Reshaping a minibinder against a DUF3037 protein

The surface covered by this binder was mostly a patch of beta strands, edged by loops and part of a helix, on a DUF3037 domain-containing protein from Bacteroidales. It offered exposed leucine, proline and phenylalanine side chains, with charged residues around them. The binder was a helical miniprotein of 68 residues. Every structure and every verdict on binding here came from prediction, not measurement.

Target sequence: MHDRDLYEYAVIRYVPDIEREEFVNVGLVMMCKRRRWMRVDIDVDCKRIGCISSIHSYDEIARQLSTFTSISAGEKHAGPIAVLPVEERFRWLTAVKSCCIQTSRPHPGFSDNLEHTFERLMNRLVR

Starting binder: MNLQELQDREVDIAEIFHDAGLDGEDFEEFMREARQYIRSNGGEISIKELEEALREFLKRAAERKAQQ

The two are predicted to dock like this:
């Protein structure tokens, strides 16, 4: 019955100015509710970021991206969101925000190997 | 509903297929057919049409799987 896992993913994006509708993909977050599984990976290409804006320092971008990794891992020090179940953390991470780090909408899929699927998506969409 | 509104429901539809015991191939086939219908039909599908199509697709897919 359950040979395949239903997962959701979202692409993490640097968005210097929402009105310009320009962004660079900088990471991936993926979640499987049934397995209580979540993974984030970040890959920031400074040249690509520099092509669309110099408004934010790399340190500011990295600080905001660290929130994704800390909440995804469930680190208690990341605050009250980090102690929630994986689906609630994923919904918070993918909600519309008023900062320069945002995500795509969630995309569902089916996988028989979540780790392999994550690497394939990371390579195709981010790297 | 238009293509954007269908995309907004994509996760909910995938859960319906998963709960029905169907796999990703069936889900992707349904979504492909729904998008094609919308493109061929003036950019929209009614909620009633989508629900009927979903129900019929799930029934046929379950019958095929049970017979294999």
């Amino acid at each position: 019955m359950h040979d395949r896992d239903l997962y959701e993913y979202a692409v993490i994006r640097y968005v210097p100015d929402i009105e310009r509708e320009e962004f660079v993909n900088v990471g991936l977050v993926m979640m499987c509710k049934r397995r209580r599984w979540m993974r984030v990976d970040i890959d920031v290409d400074c040249k690509r970021i520099g092509c669309i804006s110099s408004i934010h320092s790399y340190d500011e971008i990295a600080r905001q991206l660290s929130t994704f990794t800390s909440i995804s891992a469930g680190e208690k020090h990341a605050g009250p969101i980090a102690v929630l179940p994986v689906e609630e953390r994923f919904r918070w991470l993918t909600a519309v925000k008023s900062c320069c780090i945002q995500t795509s909408r969630p995309h569902p899929g089916f996988s028989d190997n979540l780790e392999h699927t994550f690497e394939r998506l990371m390579n195709r969409l981010v790297r | 509903m238009n293509l954007q509104e269908l995309q907004d429901r994509e996760v909910d539809i995938a859960e319906i297929f998963h709960d029905a015991g169907l796999d990703g191939e069936d889900f992707e086939e349904f979504m492909r057919e729904a998008r094609q219908y919308i493109r061929s039909n003036g950019g929209e599908i009614s909620i009633k049409e989508l629900e009927e199509a979903l129900r019929e697709f799930l029934k046929r897919a379950a019958e095929r799987k049970a017979q294999q």

At the start, the binder's first helix made most of the contacts. Its Gln7 hydrogen-bonded to target Arg105, and its Glu10 formed a salt bridge with the same arginine. Binder Val11, Ala14, Glu15 and His18 lay across target Glu8, Pro108, Phe110 and Leu6. From the second helix, binder Phe27 rested on target Pro108 and Phe110.

The first candidate swapped alanine 14 to threonine and glutamate 15 to tryptophan, a pair predicted to weaken binding greatly. Ala14 had sat against target Pro108 and Phe110, and Glu15 against target Leu6. The larger side chains may have crowded the interface, but no reliable complex emerged to show how.

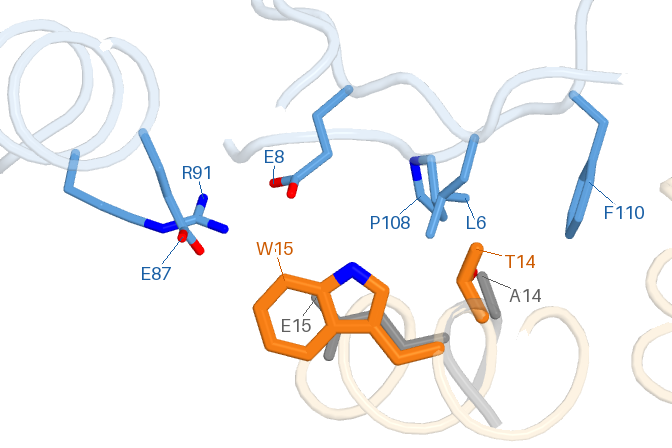
Alanine 14 to threonine and glutamate 15 to tryptophan, laid onto the earlier pose near target Leu6, Pro108 and Phe110, with old side chains gray, new ones orange and target residues blue. Dashes in these pictures mark polar contacts in a single prediction; the text counts only contacts that most of the models share.

Changing glutamine 7 to glutamate and histidine 18 to phenylalanine was predicted to strengthen binding. Glu7 formed a salt bridge with target Arg105, while Phe18 kept the histidine's contacts with target Leu6 and Phe110 and reached target Arg34 too. Either the complementary charge or the more hydrophobic ring could have helped. Both swaps entered the best design so far.

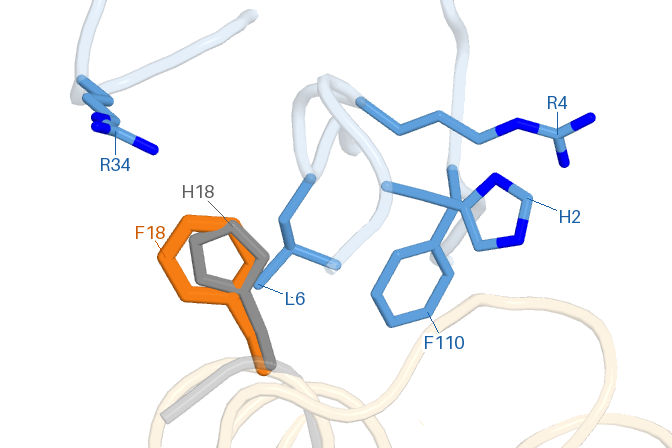
Histidine 18 to phenylalanine, near target Leu6, Arg34 and Phe110.

On that design, glutamate 10 to arginine sharply weakened predicted binding. Glu10 had paired with target Arg105 and touched target Pro108, whereas this candidate could not be placed with confidence. Reversing the charge probably turned attraction into repulsion.

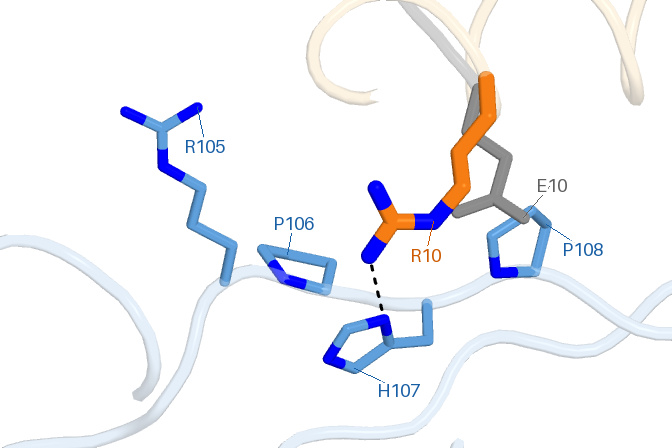
Glutamate 10 to arginine, near target Arg105 and Pro108.

Next came glutamate 7 to isoleucine with glutamate 15 to leucine, and predicted binding was far weaker. Isoleucine could not keep the salt bridge to target Arg105, although leucine removed a negative charge near target Glu8 and Glu87. The modelled complex was uncertain, and neither swap could be singled out.

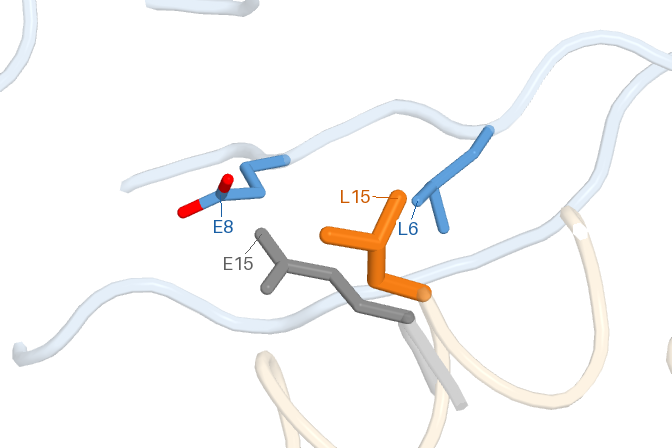
Glutamate 15 to leucine, near target Leu6 and Glu8.

In the second helix, phenylalanine 27 to isoleucine was predicted to weaken binding substantially. The ring had spanned target Pro108 and Phe110, but isoleucine reached only Phe110. New contacts elsewhere, including a salt bridge from binder Glu15 to target Arg34, apparently did not compensate.

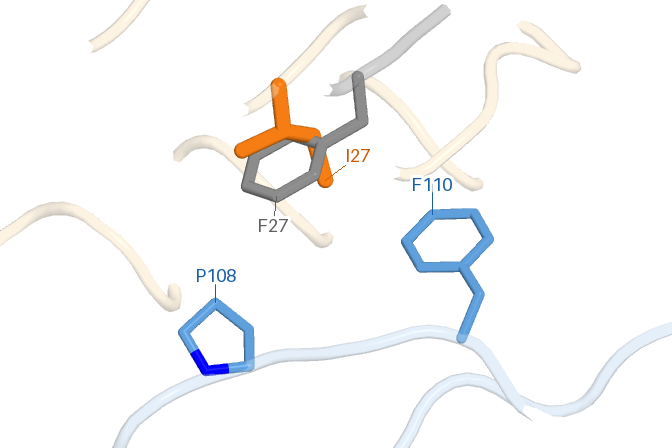
Phenylalanine 27 to isoleucine, near target Pro108 and Phe110.

Swapping aspartate 23 to isoleucine left predicted binding about the same. This loop residue had only grazed target Phe110, and isoleucine found no lasting contact, so there was probably little to gain or lose. The swap was not kept.

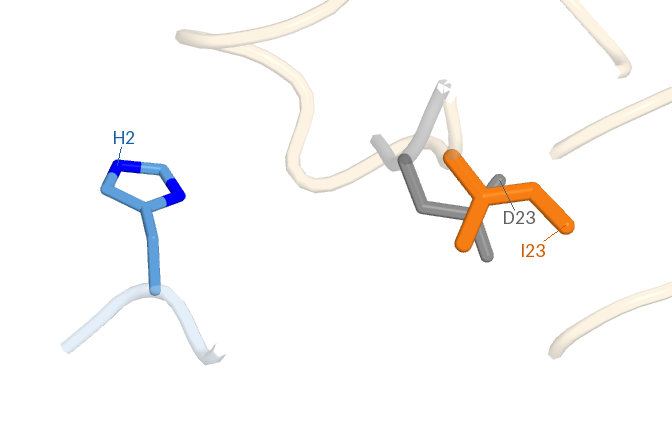
Aspartate 23 to isoleucine, shown with target His2.

With phenylalanine 18 changed to methionine, binding was predicted to weaken markedly. Methionine still touched target Leu6 and Phe110 but not target Arg34, and binder Glu15 lost its contact with that leucine. A flexible chain seemed a poor substitute for a broad, rigid ring.

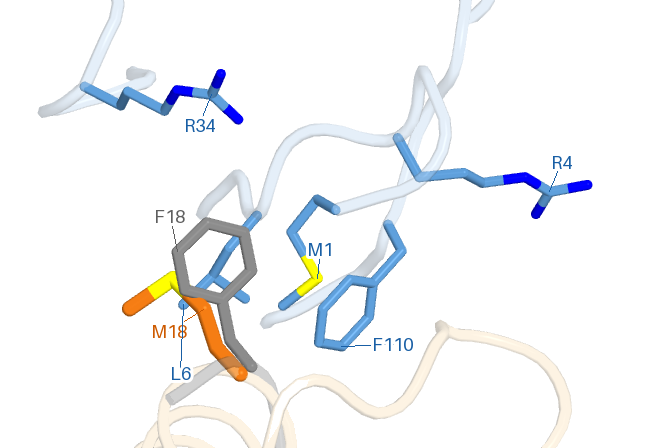
Phenylalanine 18 to methionine, near target Leu6, Arg34 and Phe110.

With phenylalanine 18 changed to tyrosine, binding was predicted to strengthen. Tyrosine retained the ring's contacts and added packing and a backbone hydrogen bond with target His2. Binder Glu15 also gained salt bridges to target Lys33 and Arg34. A ring with a polar tip plausibly suited this border between hydrophobic and charged surface, and the candidate became the best design so far.

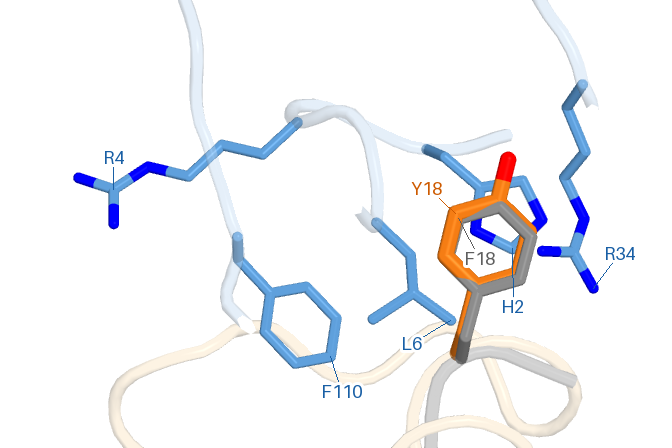
Phenylalanine 18 to tyrosine, near target His2, Leu6, Arg34 and Phe110.

Glutamate 15 to alanine, together with glycine 24 to leucine, was predicted to weaken binding. Alanine gave up the salt bridges to target Lys33 and Arg34 and scarcely reached target Leu6. In the second helix, Leu24 settled on target Phe110 while binder Phe27 lost that contact. The missing charge pairs were a plausible cause, though the swaps were not tested apart.

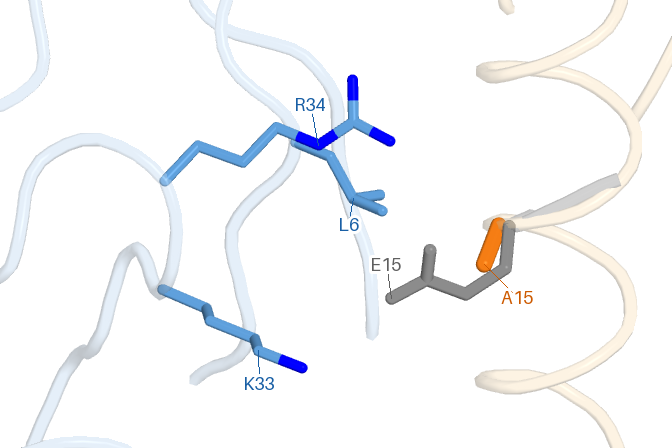
Glutamate 15 to alanine, near target Leu6, Lys33 and Arg34.

Tyrosine 18 to glutamine brought a large drop in predicted binding. Of the tyrosine's target partners, only Leu6 remained, and binder Glu15 and Asp19 both lost salt bridges to target Arg34. The ring may therefore have helped position its neighbours as well.

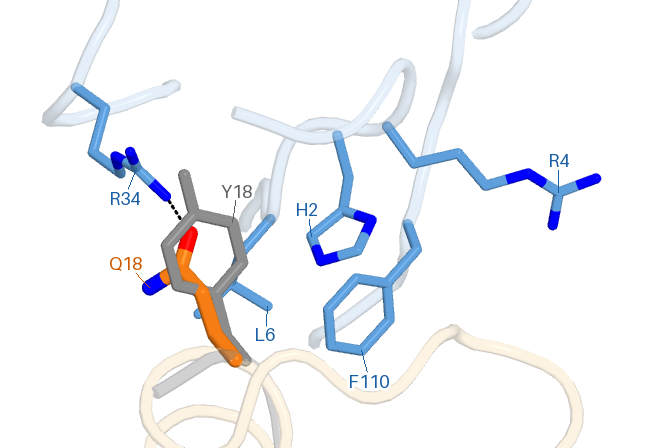
Tyrosine 18 to glutamine, near target His2, Leu6, Arg34 and Phe110.

A candidate combining glutamate 7 to lysine and glutamate 10 to isoleucine was predicted to bind far more weakly. No trustworthy arrangement of the two proteins was found. Removing both acids near target Arg105, and adding a positive charge there, probably spoiled the electrostatic match.

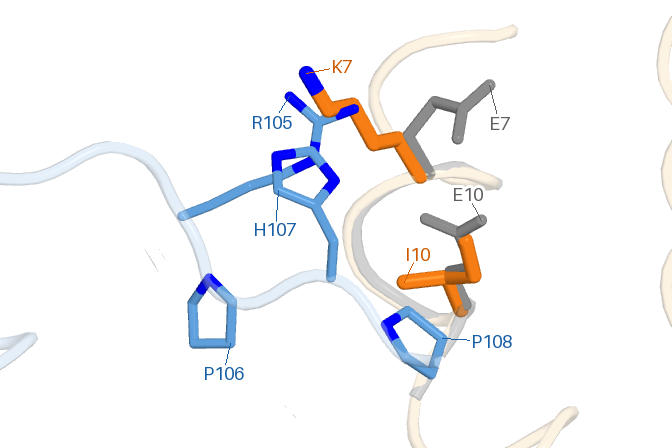
Glutamate 7 to lysine and glutamate 10 to isoleucine, laid onto the earlier pose near target Arg105 and Pro108.

Phenylalanine 27 to isoleucine was tried again, now alongside Tyr18, and was predicted to weaken binding greatly. As before, the side chain kept target Phe110 and lost target Pro108, which suggested that reaching the proline mattered.

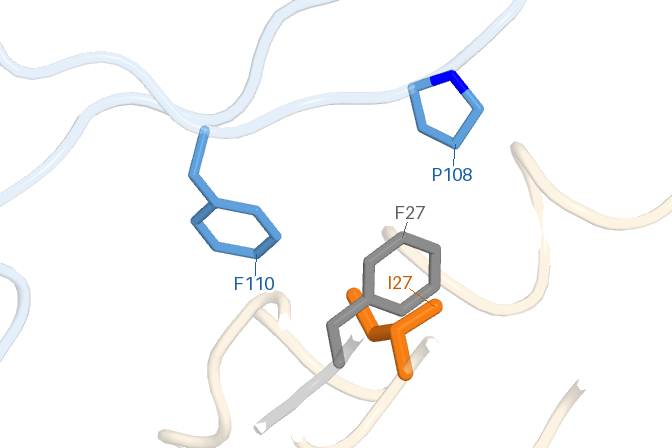
Phenylalanine 27 to isoleucine, beside target Pro108 and Phe110.

Glycine 24 to glutamate strengthened predicted binding. Where glycine had only brushed target Phe110, glutamate lay against target Gly109 and Phe110 and hydrogen-bonded to the latter's backbone. Binder Tyr18 also gained contact with target Asp5 and a hydrogen bond to the backbone of target Arg4. These gains apparently outweighed binder Phe27 leaving target Phe110 and binder Arg35 approaching the like-charged target Arg105. Glu24 joined the best design so far.

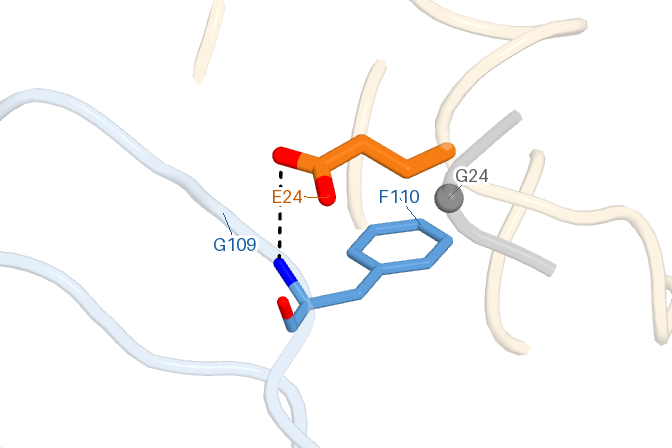
Glycine 24 to glutamate, near target Gly109 and Phe110.

Changing that glutamate 24 to alanine was predicted to weaken binding severely. Alanine still touched target Phe110, but lost both the backbone hydrogen bond and target Gly109, and binder Tyr18 lost its newest contacts. The glutamate's length and polar end thus seemed to matter more than simply having a side chain there.

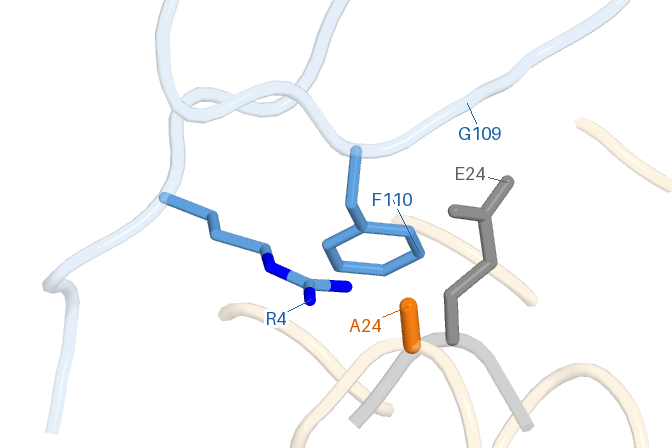
Glutamate 24 to alanine, near target Arg4, Gly109 and Phe110.

For tyrosine 18 to methionine with aspartate 23 to phenylalanine, the prediction was weaker binding. Methionine lay against target Arg4, Asp5, Leu6 and Phe110, but lacked the tyrosine's hydrogen bonds and its contacts with target His2 and Arg34. Binder Phe23 made only glancing contacts, probably too little to compensate.

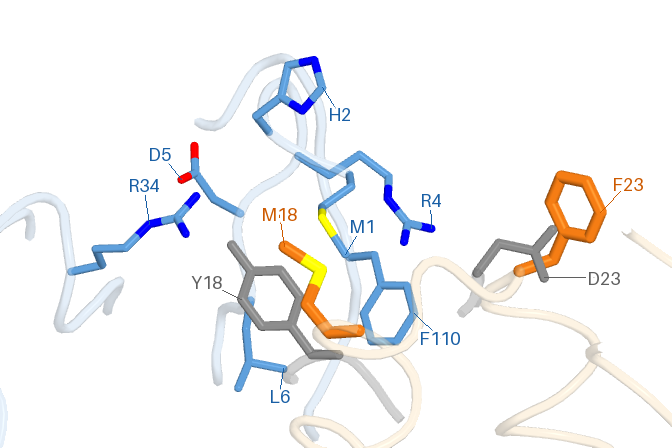
Tyrosine 18 to methionine and aspartate 23 to phenylalanine, near target His2, Arg4, Leu6 and Phe110.

Returning glutamate 24 to glycine while changing arginine 32 to glutamine was predicted to weaken binding. Neither residue at binder position 32, in the second helix, held a steady contact with the target. The likelier cause was the loss of Glu24's packing and hydrogen bond at target Phe110.

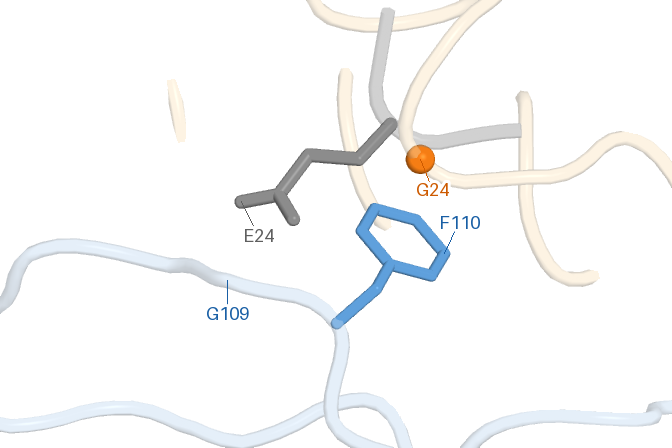
Glutamate 24 to glycine, near target Gly109 and Phe110.

Tyrosine 18 to histidine made predicted binding much weaker. The smaller ring kept target His2, Leu6 and Phe110 and the hydrogen bond to target Arg4. It no longer reached target Asp5 or Arg34, however, and binder Glu15 lost its salt bridge to that arginine. Aromatic character alone was apparently not enough.

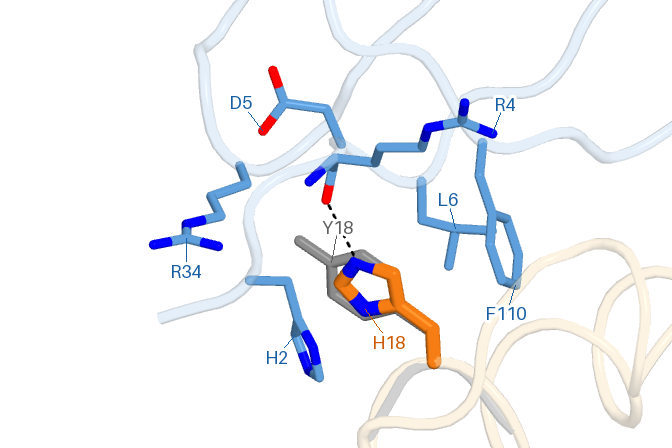
Tyrosine 18 to histidine, near target Arg4, Asp5, Leu6, Arg34 and Phe110.

Pairing tyrosine 18 to valine with aspartate 23 to tyrosine was predicted to weaken binding greatly. The complex was too uncertain to read contacts from, but a short, branched valine was unlikely to cover the surface that Tyr18 had.

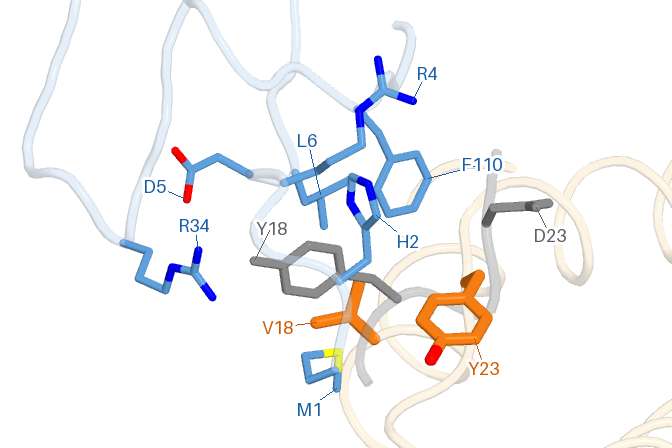
Tyrosine 18 to valine and aspartate 23 to tyrosine, near target His2, Leu6, Arg34 and Phe110.

The best design overall carried glutamine 7 to glutamate, histidine 18 to tyrosine and glycine 24 to glutamate. Its interface was modelled with confidence, and it was predicted to bind far more strongly than the starting design.

Final binder: MNLQELEDREVDIAEIFYDAGLDEEDFEEFMREARQYIRSNGGEISIKELEEALREFLKRAAERKAQQ

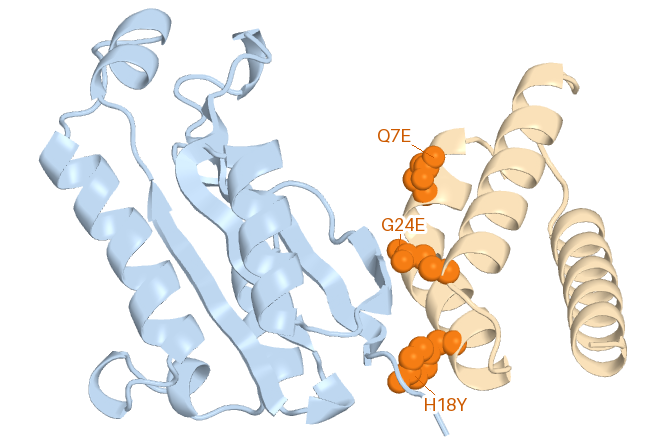
The final complex, with the target pale blue, the binder pale orange and the side chains that differ from the start as orange spheres.

Against this target, the predictions favored a large aromatic residue at binder position 18, preferably tyrosine, spanning target Leu6, Phe110 and Arg34 and reaching the target's amino-terminal loop. They favored glutamates at binder positions 7 and 10 facing target Arg105, at 24 against the backbone of target Phe110, and probably at 15 facing target Arg34. Phenylalanine at 27 was preferred for covering target Pro108, which binder Val11 and Ala14 also touched, while loop position 23 offered little. The choices to avoid were positive charge near target Arg105, smaller or non-aromatic side chains at 18 and 27, very short ones at 24 and, less certainly, added bulk at 14 and 15.